The target was CreB, a transcriptional regulatory protein from Rhodobacterales, or possibly a single domain of it. Its binding site was mostly helical and mixed nonpolar side chains with charged ones.

Target sequence: MSARSGPVHTIGGLRFDHAARSLKGADGPLDIPRREVALFERLLMADGRIVSKQILLDSLYGTGADVDEPVVEVYVSRLRKRLQPHGISITVKRGLGYMMQAVP

Starting minibinder, 91 residues: QSPLEALYRAIRDIGRRDNEDAQALARPVSSLVAKEDEIRRQASSDDGPVGELARRALAGDITALIILVAFLTPDVDETLRRISRLRRAVQ

The predicted pose of the binder on its target:
Amino acid sequence: MSARSGPVHTIGGLRFDHAARSLKGADGPLDIPRREVALFERLLMADGRIVSKQILLDSLYGTGADVDEPVVEVYVSRLRKRLQPHGISITVKRGLGYMMQAVP
Amino acid sequence: QSPLEALYRAIRDIGRRDNEDAQALARPVSSLVAKEDEIRRQASSDDGPVGELARRALAGDITALIILVAFLTPDVDETLRRISRLRRAVQ
């Protein structure tokens, strides 16, 4: 289990500012849609641990949202594509959820 | 006939019945059909997530098709809401 290391958290080639809820890469700020930022933050806070689909869905839409689409997988797929150039992967663990980690 | 072409024909047919959501999805779905050769290459040669998504889409997996359409649209929330409404209307 990891603790927060202050207002900025680094993973791969990115820095996440928790207060601003913003991402910066080597070339400056990334223009990331707010739902993908929410997904990223939840995975980042888990510090490499698996986060269930339900927890991620709650992070995207709030508890009790009436969403009958596989919404989490759609947003994970988009976020994965955005993060790949920065040395960050999102791995599915079937039946359990998703985890995010830096790629060596 | 591929699942991508089948999706396009279904969306086009529904759009011809004055369904606004189907009309809005026609262009991104048409663009997806235009990429079918690339998707087939990814399915056969990519062992990672891109290849897996391609293989699922070519097998007709609805989630994979939705993901691919969402990649081709600028507003994912709007696209997903349109798809959800459309699926309820045709159930």
């Amino acid at each position: 289990m990891s603790a927060r290391s202050g207002p900025v958290h680094t993973i791969g080639g990115l820095r996440f500012d928790h207060a601003a809820r913003s991402l910066k890469g080597a070339d400056g700020p990334l223009d990331i849609p707010r739902r993908e930022v929410a997904l990223f933050e939840r995975l980042l806070m888990a510090d490499g641990r698996i986060v269930s689909k339900q927890i991620l869905l709650d992070s995207l839409y709030g508890t009790g949202a009436d969403v009958d689409e596989p919404v989490v997988e759609v947003y994970v797929s988009r976020l994965r594509k955005r993060l790949q150039p920065h040395g960050i992967s999102i791995t599915v663990k079937r039946g359990l959820g998703y985890m995010m980690q830096a790629v060596p | 006939q591929s699942p991508l072409e089948a999706l396009y024909r279904a969306i086009r047919d529904i759009g011809r019945r004055d369904n606004e959501d189907a009309q809005a999805l026609a262009r991104p779905v048409s663009s997806l059909v235009a990429k079918e050769d690339e998707i087939r290459r990814q399915a056969s040669s990519d062992d990672g997530p891109v290849g897996e998504l391609a293989r699922r889409a070519l097998a007709g997996d609805i989630t994979a098709l939705i993901i691919l359409v969402a990649f081709l649209t600028p507003d994912v929330d709007e696209t997903l809401r349109r798809i959800s409404r459309l699926r309820r209307a045709v159930q």

The site ran from target D68 to K81 and also took in R35 and Y61. The binder faced it with helices 3, 4 and 5. All structures and outcomes here were computed, not measured, with each predicted complex judged at its interface. Each mutant was made from, and compared with, the best design so far, called the template.

## Mutant 1: V76P

The main point about V76P was that it weakened the predicted interaction. Binder V76, in helix 5, had rested against target Y75 and R78, and the mutant could not be placed reliably. Proline restricts the backbone, which may have been unhelpful in this sequence. The starting design remained the template.

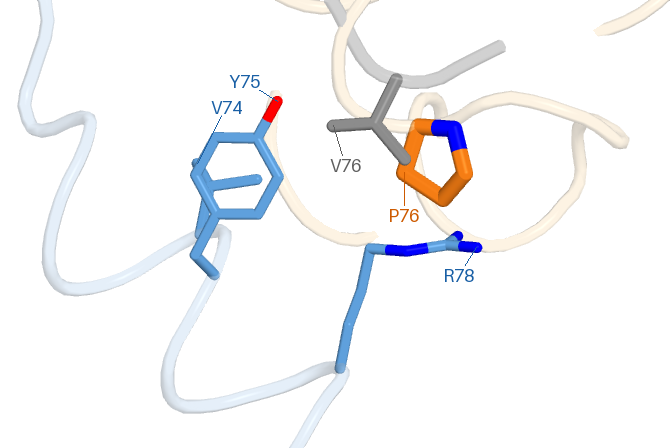
V76P laid onto the template's pose, with the old side chain gray, the new one orange, and target V74, Y75 and R78 blue. Only one of the repeated predictions is pictured each time, with dashes for its possible hydrogen bonds; some don't hold up in repeat predictions, and the text doesn't count them.

## Mutant 2: R12K

Predicted binding after R12K was worse than the template's. Binder R12, in helix 1, had no consistent contact with the target, yet this charge-preserving edit left the pose uncertain. The contacts did not explain the loss, and arginine was kept.

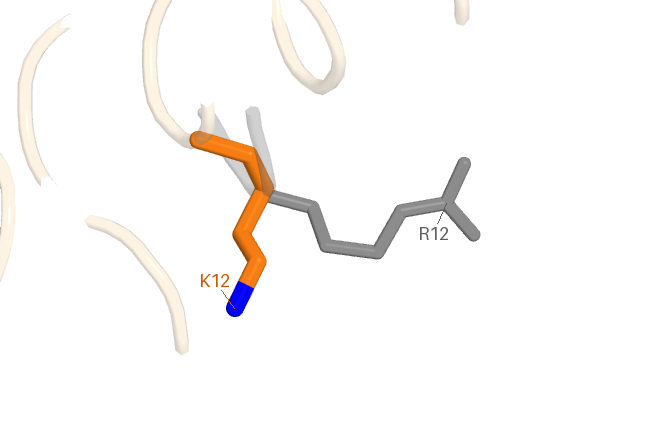
R12K, with no target residue near enough to draw.

## Mutant 3: F71M+V76P

F71M+V76P had higher predicted affinity and became the template. In helix 4, binder M71 lay against target S77 and R78, as phenylalanine had, and added a backbone hydrogen bond to R78. Binder P76 touched target V74 as well as Y75 and R78. Binder A70 gave up its backbone hydrogen bond to target R78 and settled against V74, while binder T73 gained such a bond to R78.

Since V76P alone had hurt, flexible methionine may have let the interface accommodate proline. F71M was never tried by itself.

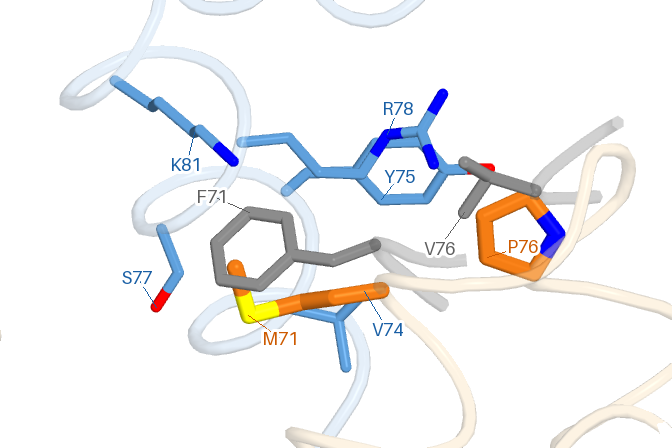
F71M+V76P with target V74, Y75, S77, R78 and K81.

## Mutant 4: D77N

Taken alone, D77N was predicted to bind far less tightly than the template. Binder D77, in helix 5, had formed a salt bridge with target R35 and hydrogen bonds with Y61 and Y75. Asparagine gave no dependable pose. It is similar in size but neutral, so the charge probably mattered.

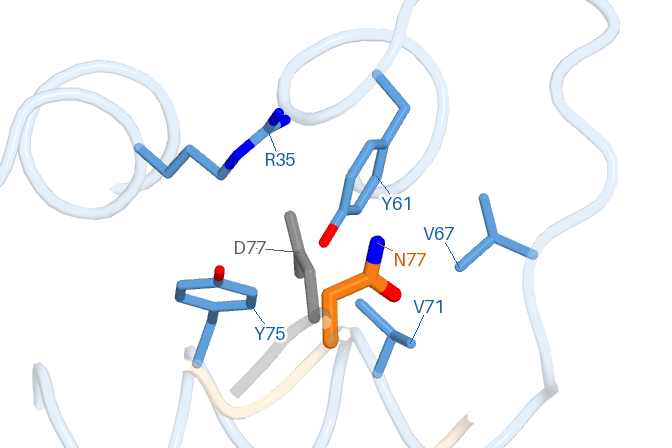
D77N with target R35, Y61, V67, V71 and Y75.

## Mutant 5: L53S

L53S greatly weakened the modelled interaction. Binder L53, in helix 3, had only grazed target S77, too little to explain why the mutant lacked a clear pose. Leucine may have supported the binder's own helix packing in a way small, polar serine could not.

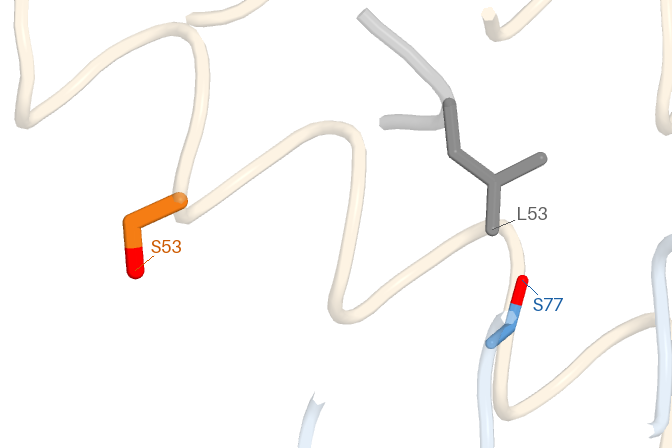
L53S laid onto the template's pose, beside target S77.

## Mutant 6: I66M

Computed binding after I66M was far worse than the template's. Binder I66, in helix 4, had leaned on target P70, and the mutant's placement was uncertain. Methionine is also nonpolar, which suggested that isoleucine's branched shape counted.

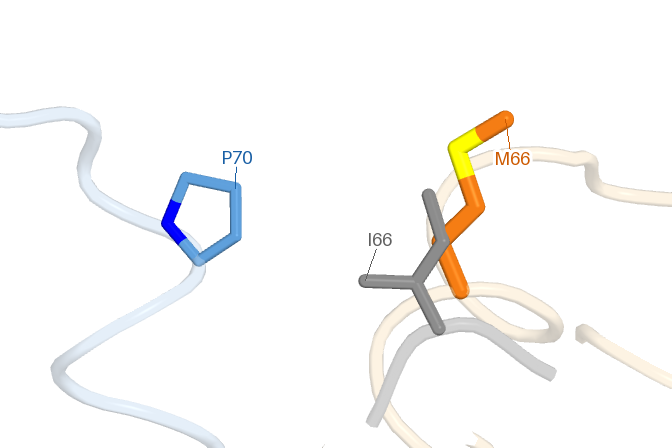
I66M beside target P70.

## Mutant 7: I67K

I67K had much lower predicted affinity than the template. Binder I67, in helix 4, had nestled among target P70, E73 and V74, whereas lysine yielded no trustworthy pose. Burying a charge beside proline and valine probably cost more than pairing with the glutamate could repay.

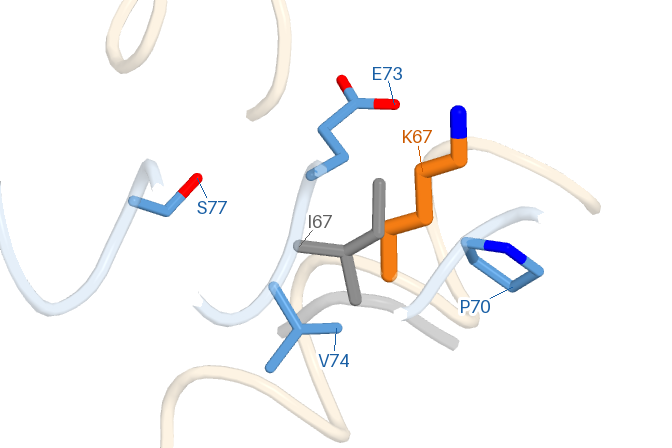
I67K laid onto the template's pose, with target P70, E73, V74 and S77.

## Mutant 8: T73Y

On its own, T73Y was expected to bind about as tightly as the template. This binder loop position kept its backbone hydrogen bond to target R78, but the pose shifted. Binder T63 gained contact with target E73, binder L80 with target Y75, and binder P74 made a backbone hydrogen bond to target R78. Hydrogen bonds from binder M71 to target R78 and binder D77 to target Y75 disappeared. Gains and losses seemed to cancel, and the template stood.

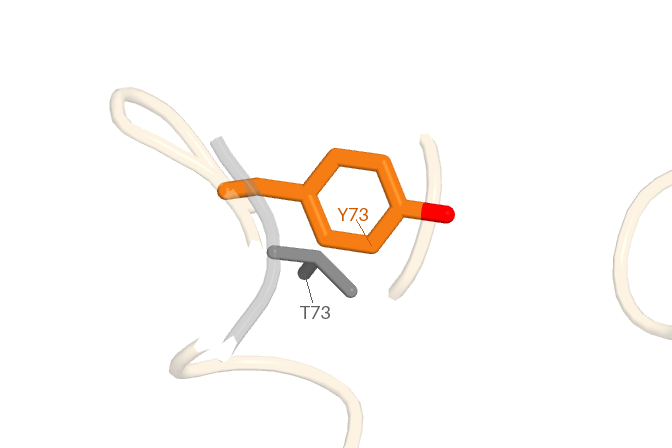
T73Y, with no target residue close enough to show.

## Mutant 9: I66K

The upshot of I66K was a much weaker predicted interaction. Binder I66 had covered target P70, and lysine, like methionine, left the complex poorly defined. Both replacements are long and flexible, again suggesting a preference for a compact, branched side chain.

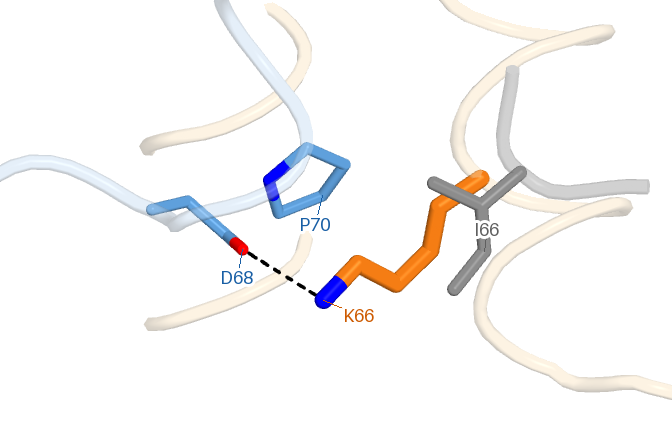
I66K with target D68 and P70.

## Mutant 10: I67A+S84F

Modelled binding after I67A+S84F was far worse than the template's, with no convincing pose. Binder I67 had contacted target P70, E73 and V74, while binder S84, in helix 5, had just brushed target D68. Alanine may have left a cavity, or phenylalanine may have crowded the site's acidic edge. Neither edit was tested separately.

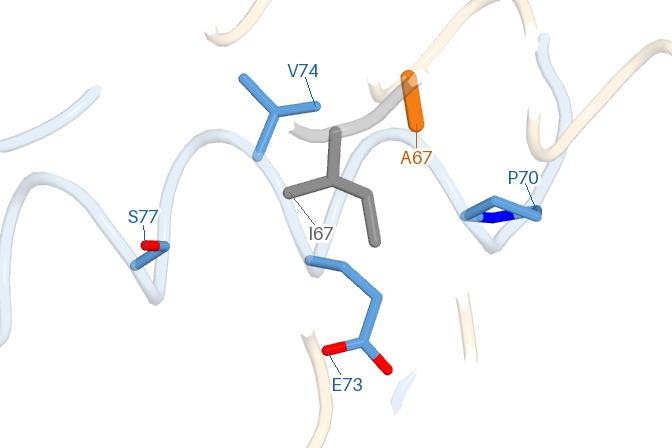
I67A with target P70, E73, V74 and S77.

## Mutant 11: R56L

The predicted affinity of R56L was far below the template's. Binder R56, in helix 3, had made a salt bridge with target E73. Leucine cannot supply that pairing, a likely reason why no reliable pose emerged.

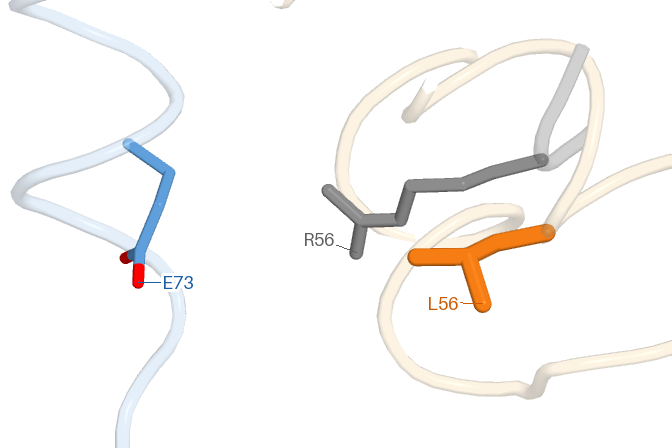
R56L beside target E73.

## Mutant 12: T73Q

By itself, T73Q was predicted to bind far more tightly than the template, and was carried forward. Binder Q73 kept the loop's backbone hydrogen bond to target R78. Threonine and tyrosine had made that bond too, so the contacts did not account for the gain.

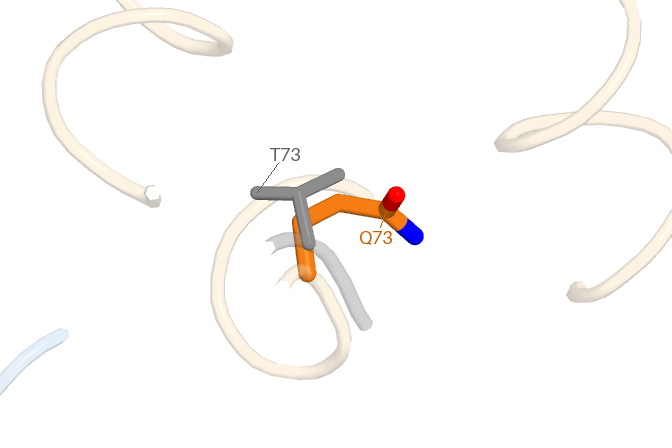
T73Q, with no target residue within drawing distance.

## Mutant 13: A70L

A70L sharply weakened the computed interaction. Binder A70, in helix 4, had sat against target V74, and the mutant could not be positioned with confidence. A space that suited a methyl group was probably too tight for leucine.

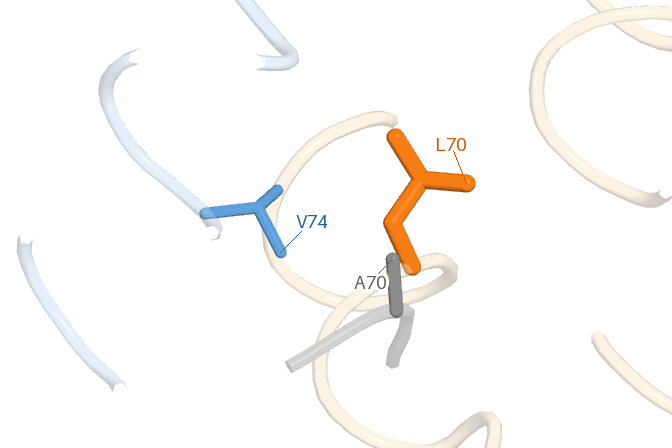
A70L beside target V74.

## Mutant 14: P76G+S84K

Predicted binding after P76G+S84K was much worse than the template's, and the pose was unresolved. Binder P76 had pressed against target Y75 and R78, while binder S84 had scarcely reached target D68. Glycine could have removed packing and loosened helix 5, but its effect could not be separated from lysine's.

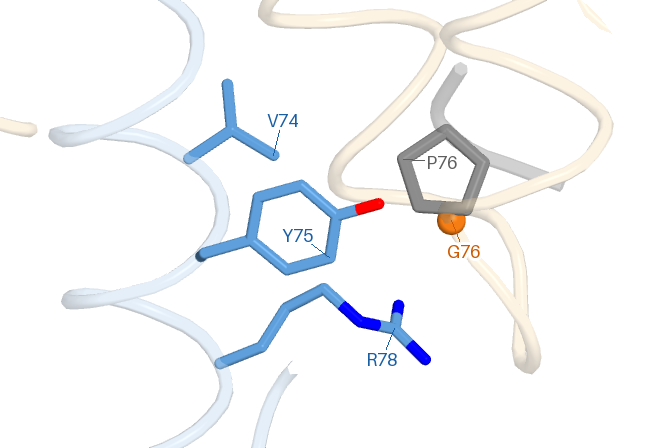
P76G with target V74, Y75 and R78.

## Mutant 15: T63S+M71L

T63S+M71L had lower modelled affinity than the template. In helix 4, binder S63 only skimmed target P70, where threonine had packed. Binder L71 touched target V74, S77 and R78 but lost methionine's backbone hydrogen bond to R78.

The pose moved, giving binder P74 a backbone hydrogen bond to target R78 and binder P76 contact with target V74. However, binder D77 lost its packing against target Y75, and binder R81 approached the like-charged target R35. The losses may have outweighed the gains, though neither edit could be singled out.

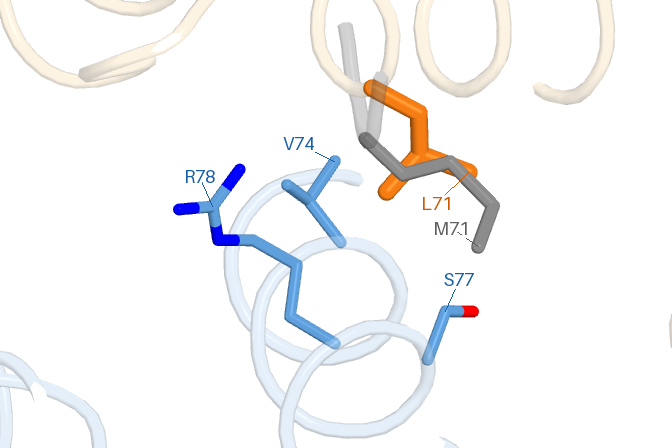
M71L with target V74, S77 and R78.

## Mutant 16: I67V

Taken alone, I67V was expected to bind more tightly, and it became the template. Binder I67 had been touching target E73 and V74 in the preceding template; valine kept both and also met P70. Binder D77 lost its packing against target Y75. Given the result with lysine, and less directly alanine, a slightly smaller but still branched, nonpolar side chain seemed to fit best.

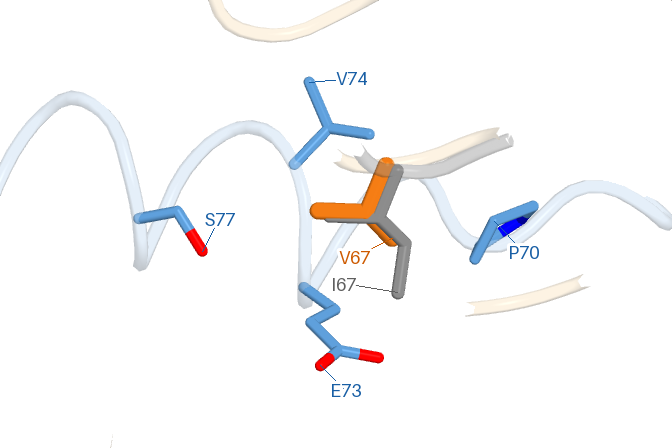
I67V with target P70, E73, V74 and S77.

## Mutant 17: L80A

The thing to know about L80A was that it severely weakened the predicted interaction. Binder L80, in helix 5, had covered target V71 and V74. Alanine was probably too short to reach this nonpolar patch, and gave no credible pose. Leucine was kept.

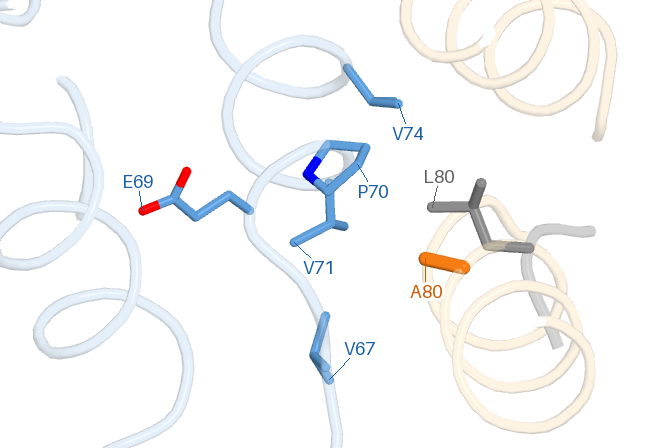
L80A with target V67, E69, P70, V71 and V74.

## The resulting design

The best design carried F71M+V76P+T73Q+I67V. It was predicted to bind far better than the starting design, and its interface was modelled with confidence.

Final sequence: QSPLEALYRAIRDIGRRDNEDAQALARPVSSLVAKEDEIRRQASSDDGPVGELARRALAGDITALIVLVAMLQPDPDETLRRISRLRRAVQ

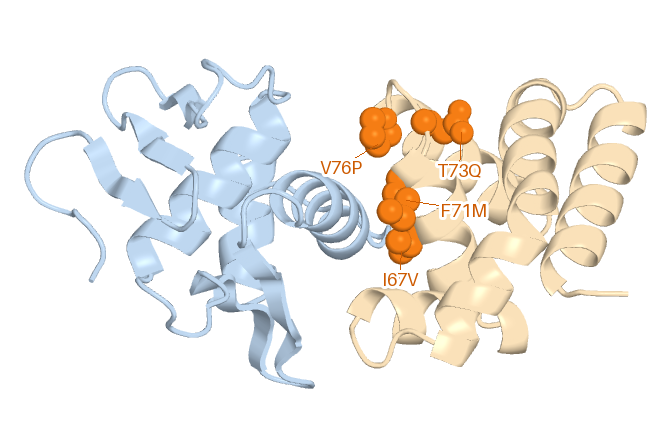
The final complex, with the target pale blue, the binder pale orange, and side chains that differ from the start as orange spheres.

## What the target wanted

The predictions favored closely fitted nonpolar side chains over target P70, V71 and V74. On the binder, that meant branched I66 and V67, small A70 and the longer L80. Matching charges surrounded this patch: binder R56 paired with target E73, and binder D77 with target R35 while hydrogen bonding to Y61 and Y75. Binder R87 also paired with target E69 in the final model, though that position was never edited.

Around target R78, the predictions favored binder M71 and P76 together, with glutamine at loop position 73. They disfavored removing the charge at binder 56 or 77, putting long, flexible side chains at 66 or 67, enlarging A70 and shortening L80. They also favored keeping binder R12 and L53, despite their having little or no direct contact with the target.